The target, an ABM domain-containing protein: MVIEYIRYQVELSGREAFLAAYTQAAAQLDASPYCLTYQLSECLEEAGQFILRIEWTSAGEHLDGFRKSDLFPAFFAHVKGFFTSIQEMRHYQFIPLHGKKEPAA

The starting antibody Fv: VH: EVQLVQSGAEVKKPGASVKVSCKASGYTFTSYFMYWVRQAPGQGLEWIGEIFVYFGVTNFNEKFKSRATLTVDTSTSTAYLELSSLRSEDTAVYYCARDPEHDYWGQGTLVTVSS VL: DIQMTQSPSSLSASVGDRVTITCKASQNIDDVVAWFQQKPGKAPKGLIRSADYLESGVPSRFSGSGSGTDFTLTISSLQPEDFATYYCQQYLNFPVTFGQGTKVEIK

Computed backbone of the complex, before any changes:
Amino acid sequence: MVIEYIRYQVELSGREAFLAAYTQAAAQLDASPYCLTYQLSECLEEAGQFILRIEWTSAGEHLDGFRKSDLFPAFFAHVKGFFTSIQEMRHYQFIPLHGKKEPAA
Amino acid sequence: EVQLVQSGAEVKKPGASVKVSCKASGYTFTSYFMYWVRQAPGQGLEWIGEIFVYFGVTNFNEKFKSRATLTVDTSTSTAYLELSSLRSEDTAVYYCARDPEHDYWGQGTLVTVSS
Amino acid sequence: DIQMTQSPSSLSASVGDRVTITCKASQNIDDVVAWFQQKPGKAPKGLIRSADYLESGVPSRFSGSGSGTDFTLTISSLQPEDFATYYCQQYLNFPVTFGQGTKVEIK
Repeated sequence: MVIEYIRYQVELSGREAFLAAYTQAAAQLDASPYCLTYQLSECLEEAGQFILRIEWTSAGEHLDGFRKSDLFPAFFAHVKGFFTSIQEMRHYQFIPLHGKKEPAA
Repeated sequence: EVQLVQSGAEVKKPGASVKVSCKASGYTFTSYFMYWVRQAPGQGLEWIGEIFVYFGVTNFNEKFKSRATLTVDTSTSTAYLELSSLRSEDTAVYYCARDPEHDYWGQGTLVTVSS
Repeated sequence: DIQMTQSPSSLSASVGDRVTITCKASQNIDDVVAWFQQKPGKAPKGLIRSADYLESGVPSRFSGSGSGTDFTLTISSLQPEDFATYYCQQYLNFPVTFGQGTKVEIK
């Protein structure tokens, strides 16, 4: 399992379109056997900056399995308008330093 | 059937430029990367760069970045590599290949640079 | 740059032999390795992607394994058409880099 982080800087005039694009593209992530989870977050300090966190079964299965599947053209069709807004896109190995607390009621 | 058909062999002098074409057929040209790789005589493989066809967005091996240009013509489904300021060390077979793992390759284009 | 080091640089084998070629990456690349076969005067042909995924149309005698830094290509029973040069490639990070090649020759 690897984690992909994609940082976007989206012009504010395109913010709603960006969120709509990823709402639709999520269907292709849901359909992929290689995508385990995905989360989209917006920076509080700088509006229009987003980070997409995707857990993949492996980096190779992301780059080949998803990218070579019929899911990729459909996924890309939704998000292609924001490709040049990518600031960073990297795969990270999970380091077993983590904690989980039960939320307070 | 996926095919990548490259332009013919070229002989150039040092300091000249060369432009190699790679015509794609049998798949959606705009949905894939095109990679360029070269192989000097008796040597291994060396990655030059890539272009994502839909946007024309490129990434290069830093070694070639100042001298290489990658372009596409989507109306003819053709990718191009242009390499300028040629040196004798640039003598190689130049290949186009589809996608990061290079699942389909062109037949190669021999570029010979000699004084 | 991520260096890919193949071992051995060449080997001699007979038809029917089991052949193993290794590739070592200079840093962790997960499973982002491909293997290629190249015959003289021909373009390389993809065999394996994602370290262990067999490309379409590639005979089942070819297999790949490994993750992290150490990778292996295995030919379980060498055939006459398998005498060629084999390359590994990492494609995780730029520049994309290849191993130096392993020439498999007739004994």

The site was mostly helical, running from S58 to F83, with V2, H91 and Q93 nearby. It offered small residues at A59 and G60, a charged stretch around D64, R67, K68 and D70, and a hydrophobic patch of F72, P73, F76 and F83. Binder residues are labelled VH or VL, and unlabelled residues belong to the target. Numbering is sequential along each chain. All structures and binding outcomes here were computed, not measured.

The first mutant, VL V32→A in CDR-L1, improved predicted binding and became the baseline. Valine had rested against target A59 and L63, whereas alanine only grazed A59 and G60. VL S50 lost a hydrogen bond to D64, but VL Y91 now reached G60 and L63, and VL L92 reached H91. The smaller side chain probably let CDR-L3 settle closer.

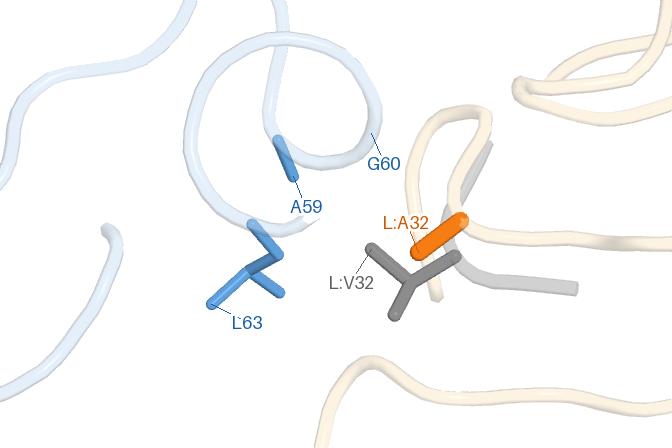
VL V32→A, with the old side chain in gray, the new one in orange, and target A59, G60 and L63 in blue. These views use one predicted model apiece and draw its polar contacts as dashes; the text counts only contacts that most of the models share.

Combining VH D99→W in CDR-H3 with VL A32→H made binding far less likely, by the model. The aspartate had lain against K68, and the alanine beside A59 and G60. The mutant could not be placed reliably on the target, and either bulky ring might have been responsible.

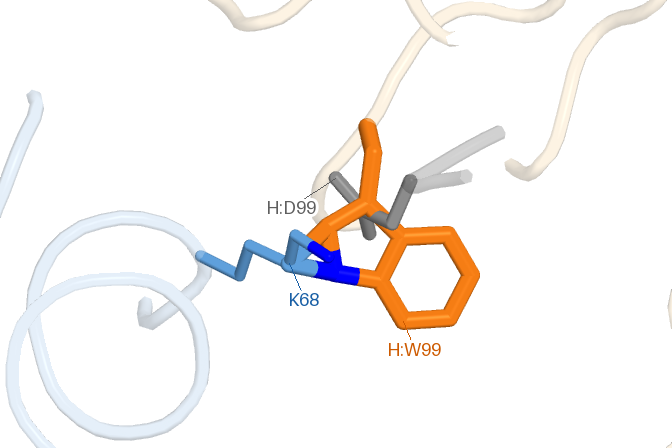
VH D99→W beside target K68.

VH F52→L in CDR-H2 was predicted to be neutral, and the baseline stood. Phenylalanine had contacted F72 and P73, while leucine met F76, apparently trading one part of the hydrophobic patch for another.

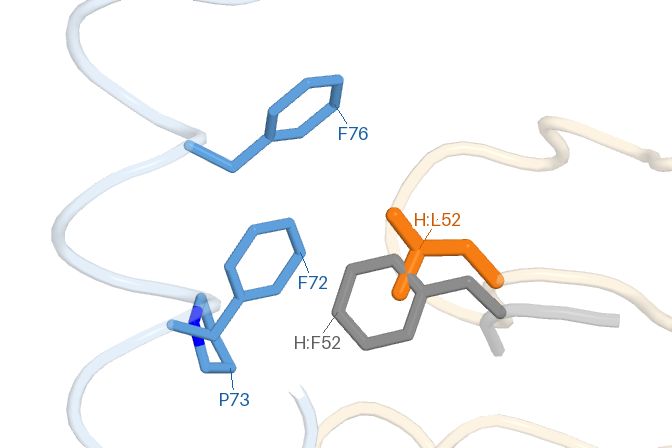
VH F52→L with target F72, P73 and F76.

With VL D31→K in CDR-L1 and VL S50→R in CDR-L2, predicted binding was greatly reduced. The aspartate had hydrogen-bonded to S58 and the G60 backbone, and the serine had sat against G60. No dependable binding mode emerged. Long, positive side chains may have been a poor fit where short ones had approached the target backbone.

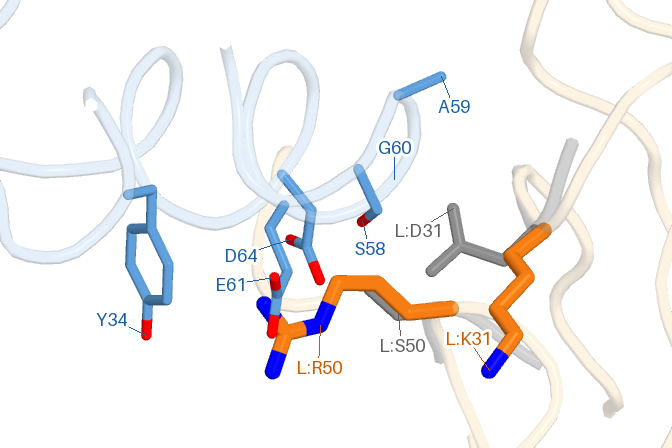
VL S50→R and VL D31→K, overlaid on the earlier pose, near target S58, G60, E61 and D64.

The mutant carrying VH E101→Y in CDR-H3 and VL L92→T in CDR-L3 was far inferior by the score. The glutamate had touched D64 despite their like charges, and the leucine had touched H91. Removing a repulsion might have seemed helpful, but the new complex was too uncertain to show what either substitution did.

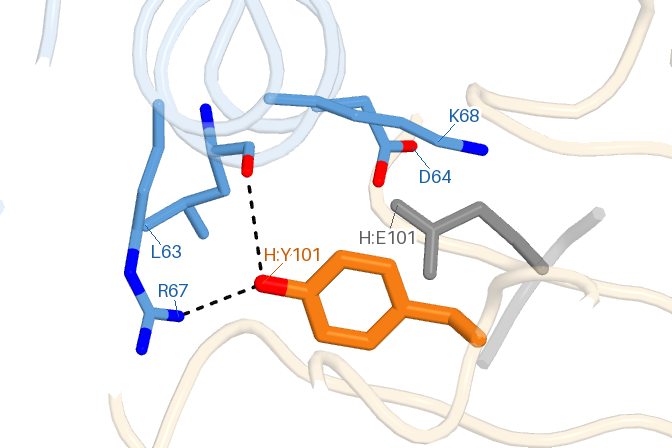
VH E101→Y with target L63, D64, R67 and K68.

Together, VH P100→S in CDR-H3 and VL S50→P were predicted to be beneficial, and both were carried forward. The new VH serine brushed K68, where proline had made no lasting contact, and the new VL proline lay against G60 as serine had. Such similar contacts did not explain the gain. Because proline restricts the backbone, altered loop shape was one possibility.

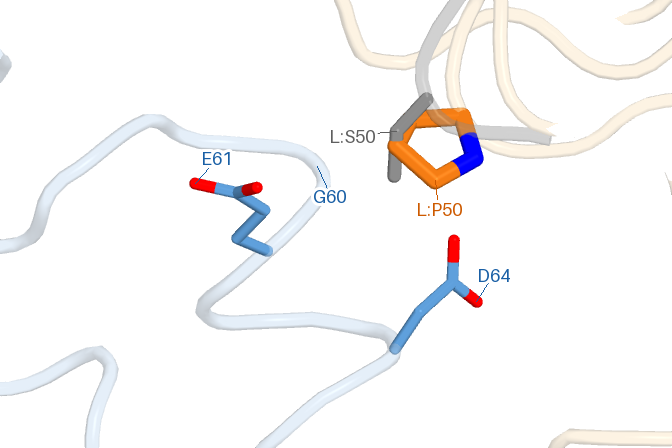
VL S50→P beside target G60, E61 and D64.

VH F55→K in CDR-H2, paired with VL D31→I, sharply reduced predicted binding and left no trustworthy pose. The phenylalanine had covered F76, A77 and K80, so lysine would have brought positive charge to a largely nonpolar surface beside another lysine. Isoleucine could not reproduce the aspartate's hydrogen bonds to S58 and G60. Either change could have been costly.

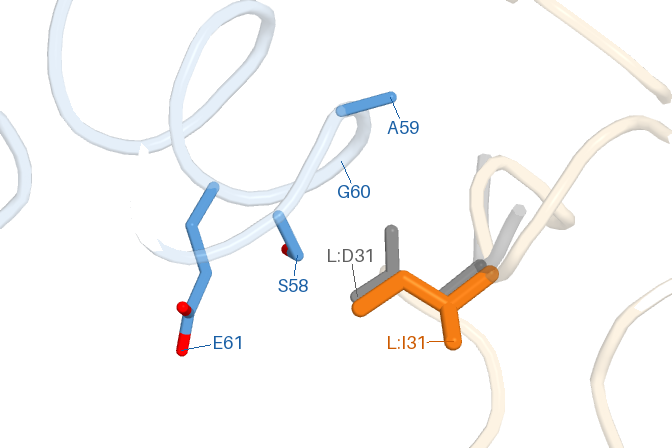
VL D31→I, overlaid on the earlier pose, with target S58, A59, G60 and E61.

In CDR-L3, VL Y91→W was predicted to be deleterious. Tyrosine had fitted against G60, L63 and D64 and hydrogen-bonded to D64. Tryptophan still touched L63 and D64 but lost the bond and the G60 contact, suggesting that the larger ring fitted less well.

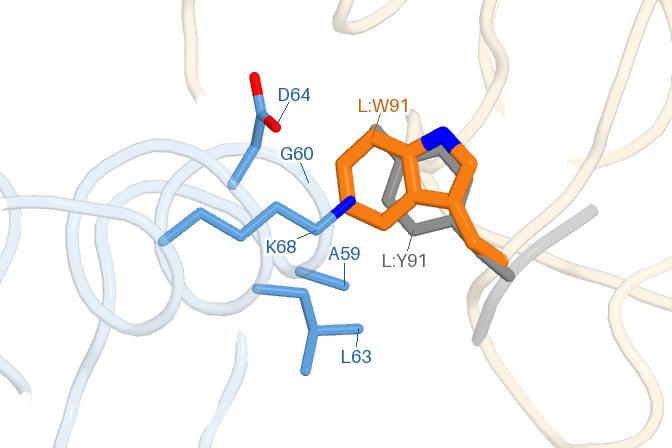
VL Y91→W near target G60, L63, D64 and K68.

At the same position, VL Y91→A left predicted binding about unchanged and was not adopted. Alanine scarcely reached L63, but VL A32 gained contact with A59, and VL P50 with D64. These neighbours seemed to compensate for the ring, and the tyrosine's hydrogen bond appeared dispensable.

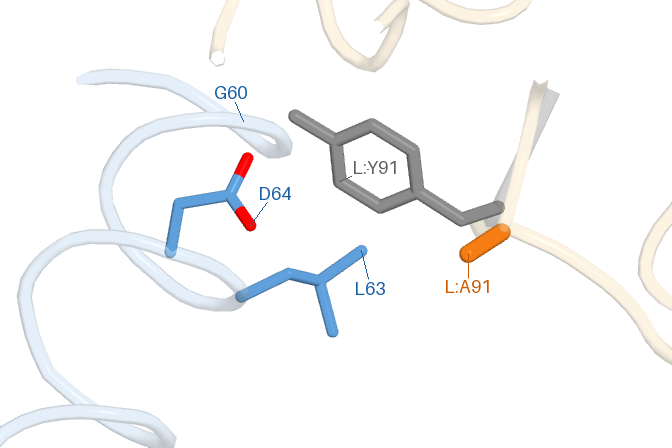
VL Y91→A with target G60, L63 and D64.

A mutant with VH S100→V and VL A32→S was less likely to bind, by the model. Both light touches became fuller contacts: valine leaned on K68, and the VL serine hydrogen-bonded to the G60 backbone. The contacts therefore did not account for the loss, although a buried hydroxyl can cost more in lost hydration than its bond returns.

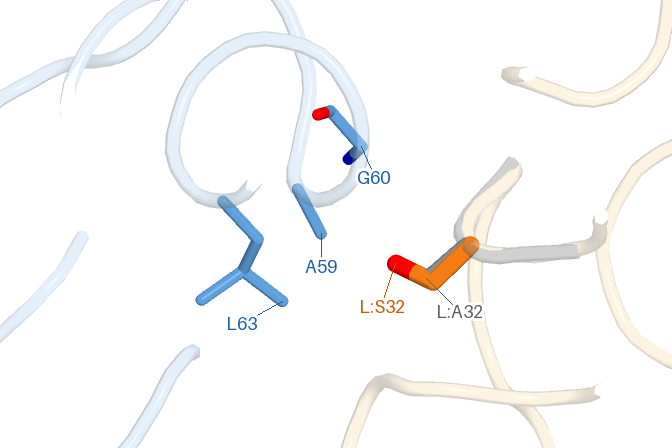
VL A32→S beside target A59, G60 and L63.

Pairing VH F52→L with VL Y91→F gave a mutant superior by the score, which became the baseline. The leucine kept F72 and F76 but released P73, and VH V57 gained contact with F76. The VL phenylalanine retained G60, L63 and D64 without the hydrogen bond. Since the leucine alone had been neutral, removing the hydroxyl was a plausible source of the gain, but that earlier test had used a different baseline.

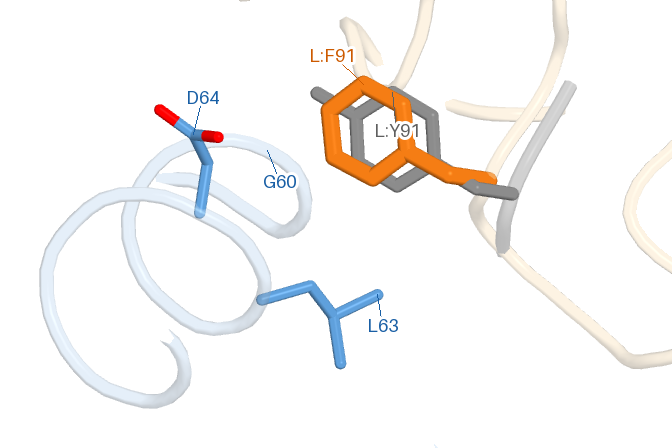
VL Y91→F with target G60, L63 and D64.

Next came VH L52→Y with VL F91→Y, and predicted binding was reduced. The VH tyrosine added P73 to the F72 and F76 contacts, while the VL tyrosine kept L63 and D64 but lost G60. Neither hydroxyl formed a hydrogen bond to the target, so one or both may have added polarity without return.

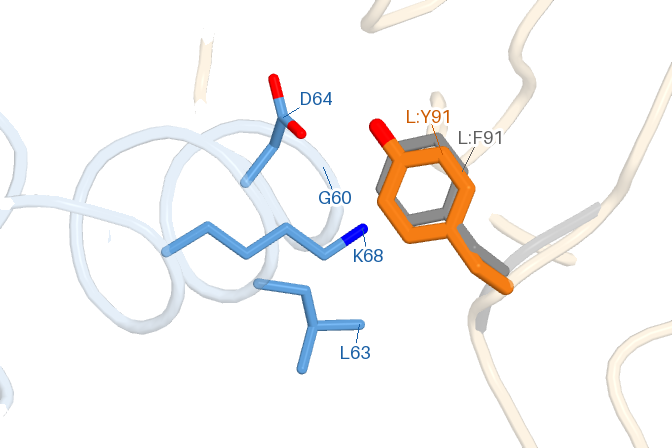
VL F91→Y near target G60, L63, D64 and K68.

VH H102→G in CDR-H3 and VL D52→T in CDR-L2 made binding more likely, by the model, and both entered the baseline. Neither position held a steady contact with the target before or after. Elsewhere, VH F33 and VH S100 settled against K68, and VL R49 no longer sat near that like charge, although VH E101 came near the negative D70. The benefit was presumably indirect, perhaps through rearranged loops.

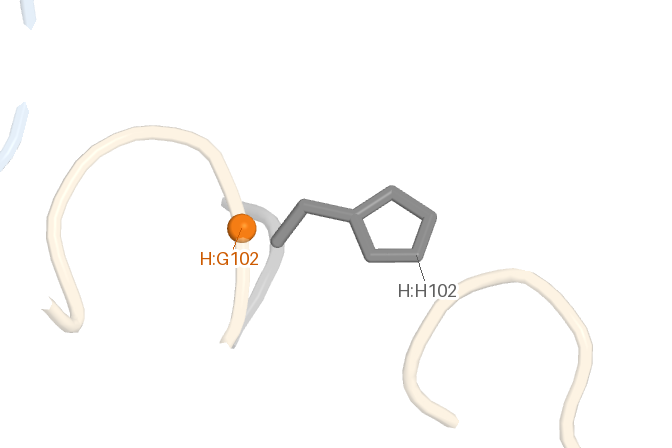
VH H102→G, with no target residue near enough to be drawn.

Predicted binding was essentially unchanged by VH S31→G in CDR-H1, so the serine stayed. Both residues only skimmed P73, and a new contact between VH Y32 and P73 brought no clear advantage.

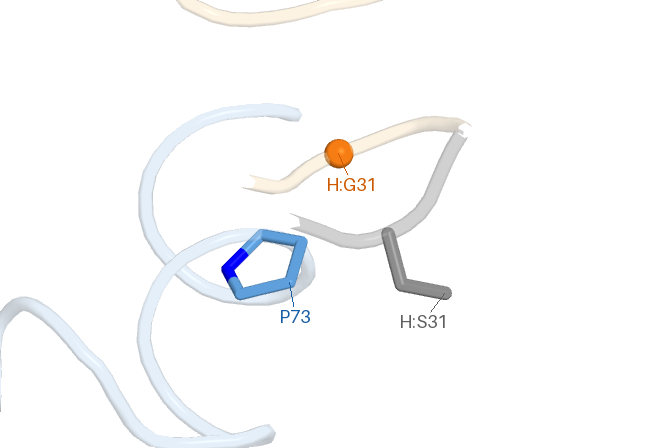
VH S31→G beside target P73.

VH E101→S was inferior by the score. Glutamate had rested on S69, close to the like charge of D70, whereas serine touched K68 and made a backbone-to-backbone hydrogen bond with it. However, VH Y32 lost its bond to D70, VH F33 left K68, and VL R49 again approached K68. These wider shifts probably outweighed the relief of local repulsion.

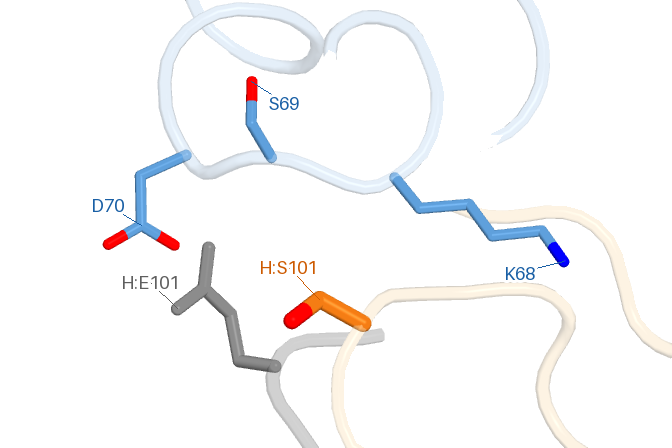
VH E101→S with target K68, S69 and D70.

The combination of VH Y32→L in CDR-H1 and VH E50→D in CDR-H2 was predicted to be deleterious. Leucine lacked the tyrosine's hydrogen bond to D70 and only grazed K68 and D70. Aspartate kept the glutamate's charge but lost its salt bridge to R67, probably for lack of reach. VH F33 and VH S100 also lost their packing against K68.

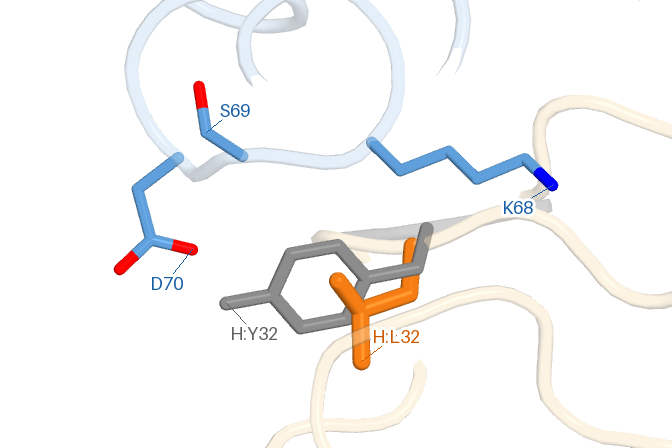
VH Y32→L near target K68, S69 and D70.

The framework substitution VL R49→A reduced predicted binding. Arginine had lain against D64 and formed a salt bridge with it, while alanine hardly reached it. The bond from VH Y32 to D70 and the contact of VH V57 with F76 also disappeared, suggesting that the arginine helped orient the whole Fv.

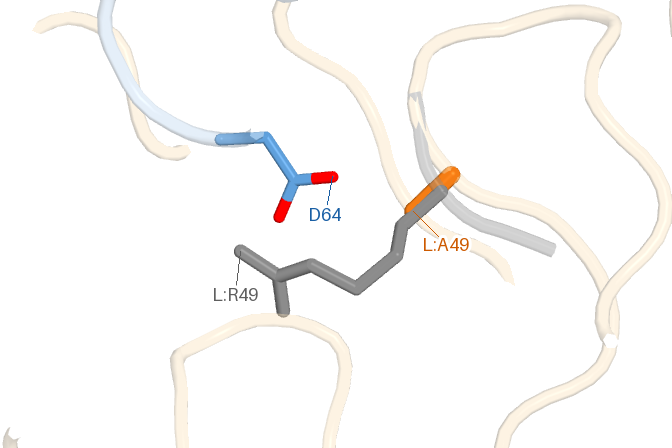
VL R49→A beside target D64.

With VH L52→Y and VH E101→S together, the Fv was less likely to bind, by the model. Tyrosine added F72 to the F76 contact, but serine gave up S69 and found no steady partner. VH Y32 lost D70, VH F33 and VH S100 lost K68, and VL R49 neared K68. This resembled the effect of the serine alone, and the extra aromatic contact did not rescue it.

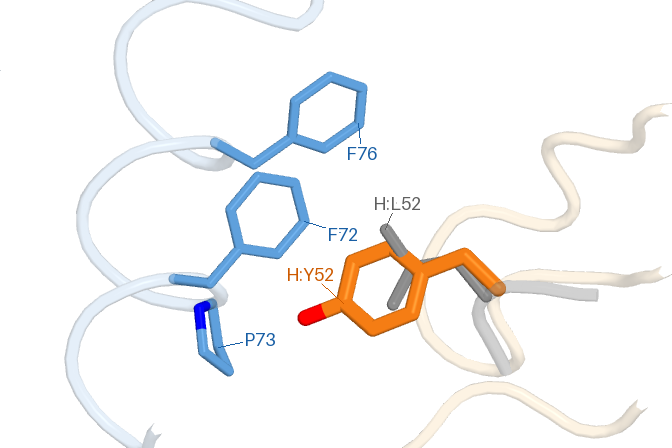
VH L52→Y with target F72, P73 and F76.

The best design overall was the last baseline: VH: EVQLVQSGAEVKKPGASVKVSCKASGYTFTSYFMYWVRQAPGQGLEWIGEILVYFGVTNFNEKFKSRATLTVDTSTSTAYLELSSLRSEDTAVYYCARDSEGDYWGQGTLVTVSS VL: DIQMTQSPSSLSASVGDRVTITCKASQNIDDAVAWFQQKPGKAPKGLIRPATYLESGVPSRFSGSGSGTDFTLTISSLQPEDFATYYCQQFLNFPVTFGQGTKVEIK

It carried VH F52→L, VH P100→S and VH H102→G, together with VL V32→A, VL S50→P, VL D52→T and VL Y91→F. Its predicted binding was greatly improved over the start, and its interface was modelled with confidence.

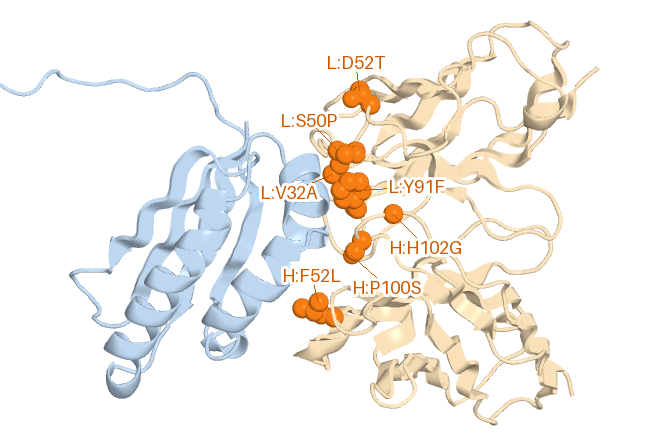
The final complex, with the target in pale blue, the binder in pale orange, and side chains that differ from the start as orange spheres.

Around target A59, G60 and L63, the predictions favored a close, compact fit: alanine at VL 32, proline at VL 50 and phenylalanine at VL 91, with VL D30 and VL D31 hydrogen-bonding to the target backbone. Across the charged stretch, they favored opposite charges with enough reach, namely VL R49 for D64, VH E50 for R67 and VH D99 for K68, supported by the ring of VH F33 and the hydrogen bond from VH Y32 to D70. Around F76, they favored nonpolar side chains at VH 52, VH 55 and VH 57.

The predictions disfavored tryptophan at VL 91, alanine at VL 49, and replacing VH E101 despite its nearby like charge. On the less certain evidence of paired substitutions, they also argued against losing VL D31, enlarging VL A32, shortening VH E50, placing tyrosine at VH 52, and bringing long, positive side chains to G60 or the F76 patch.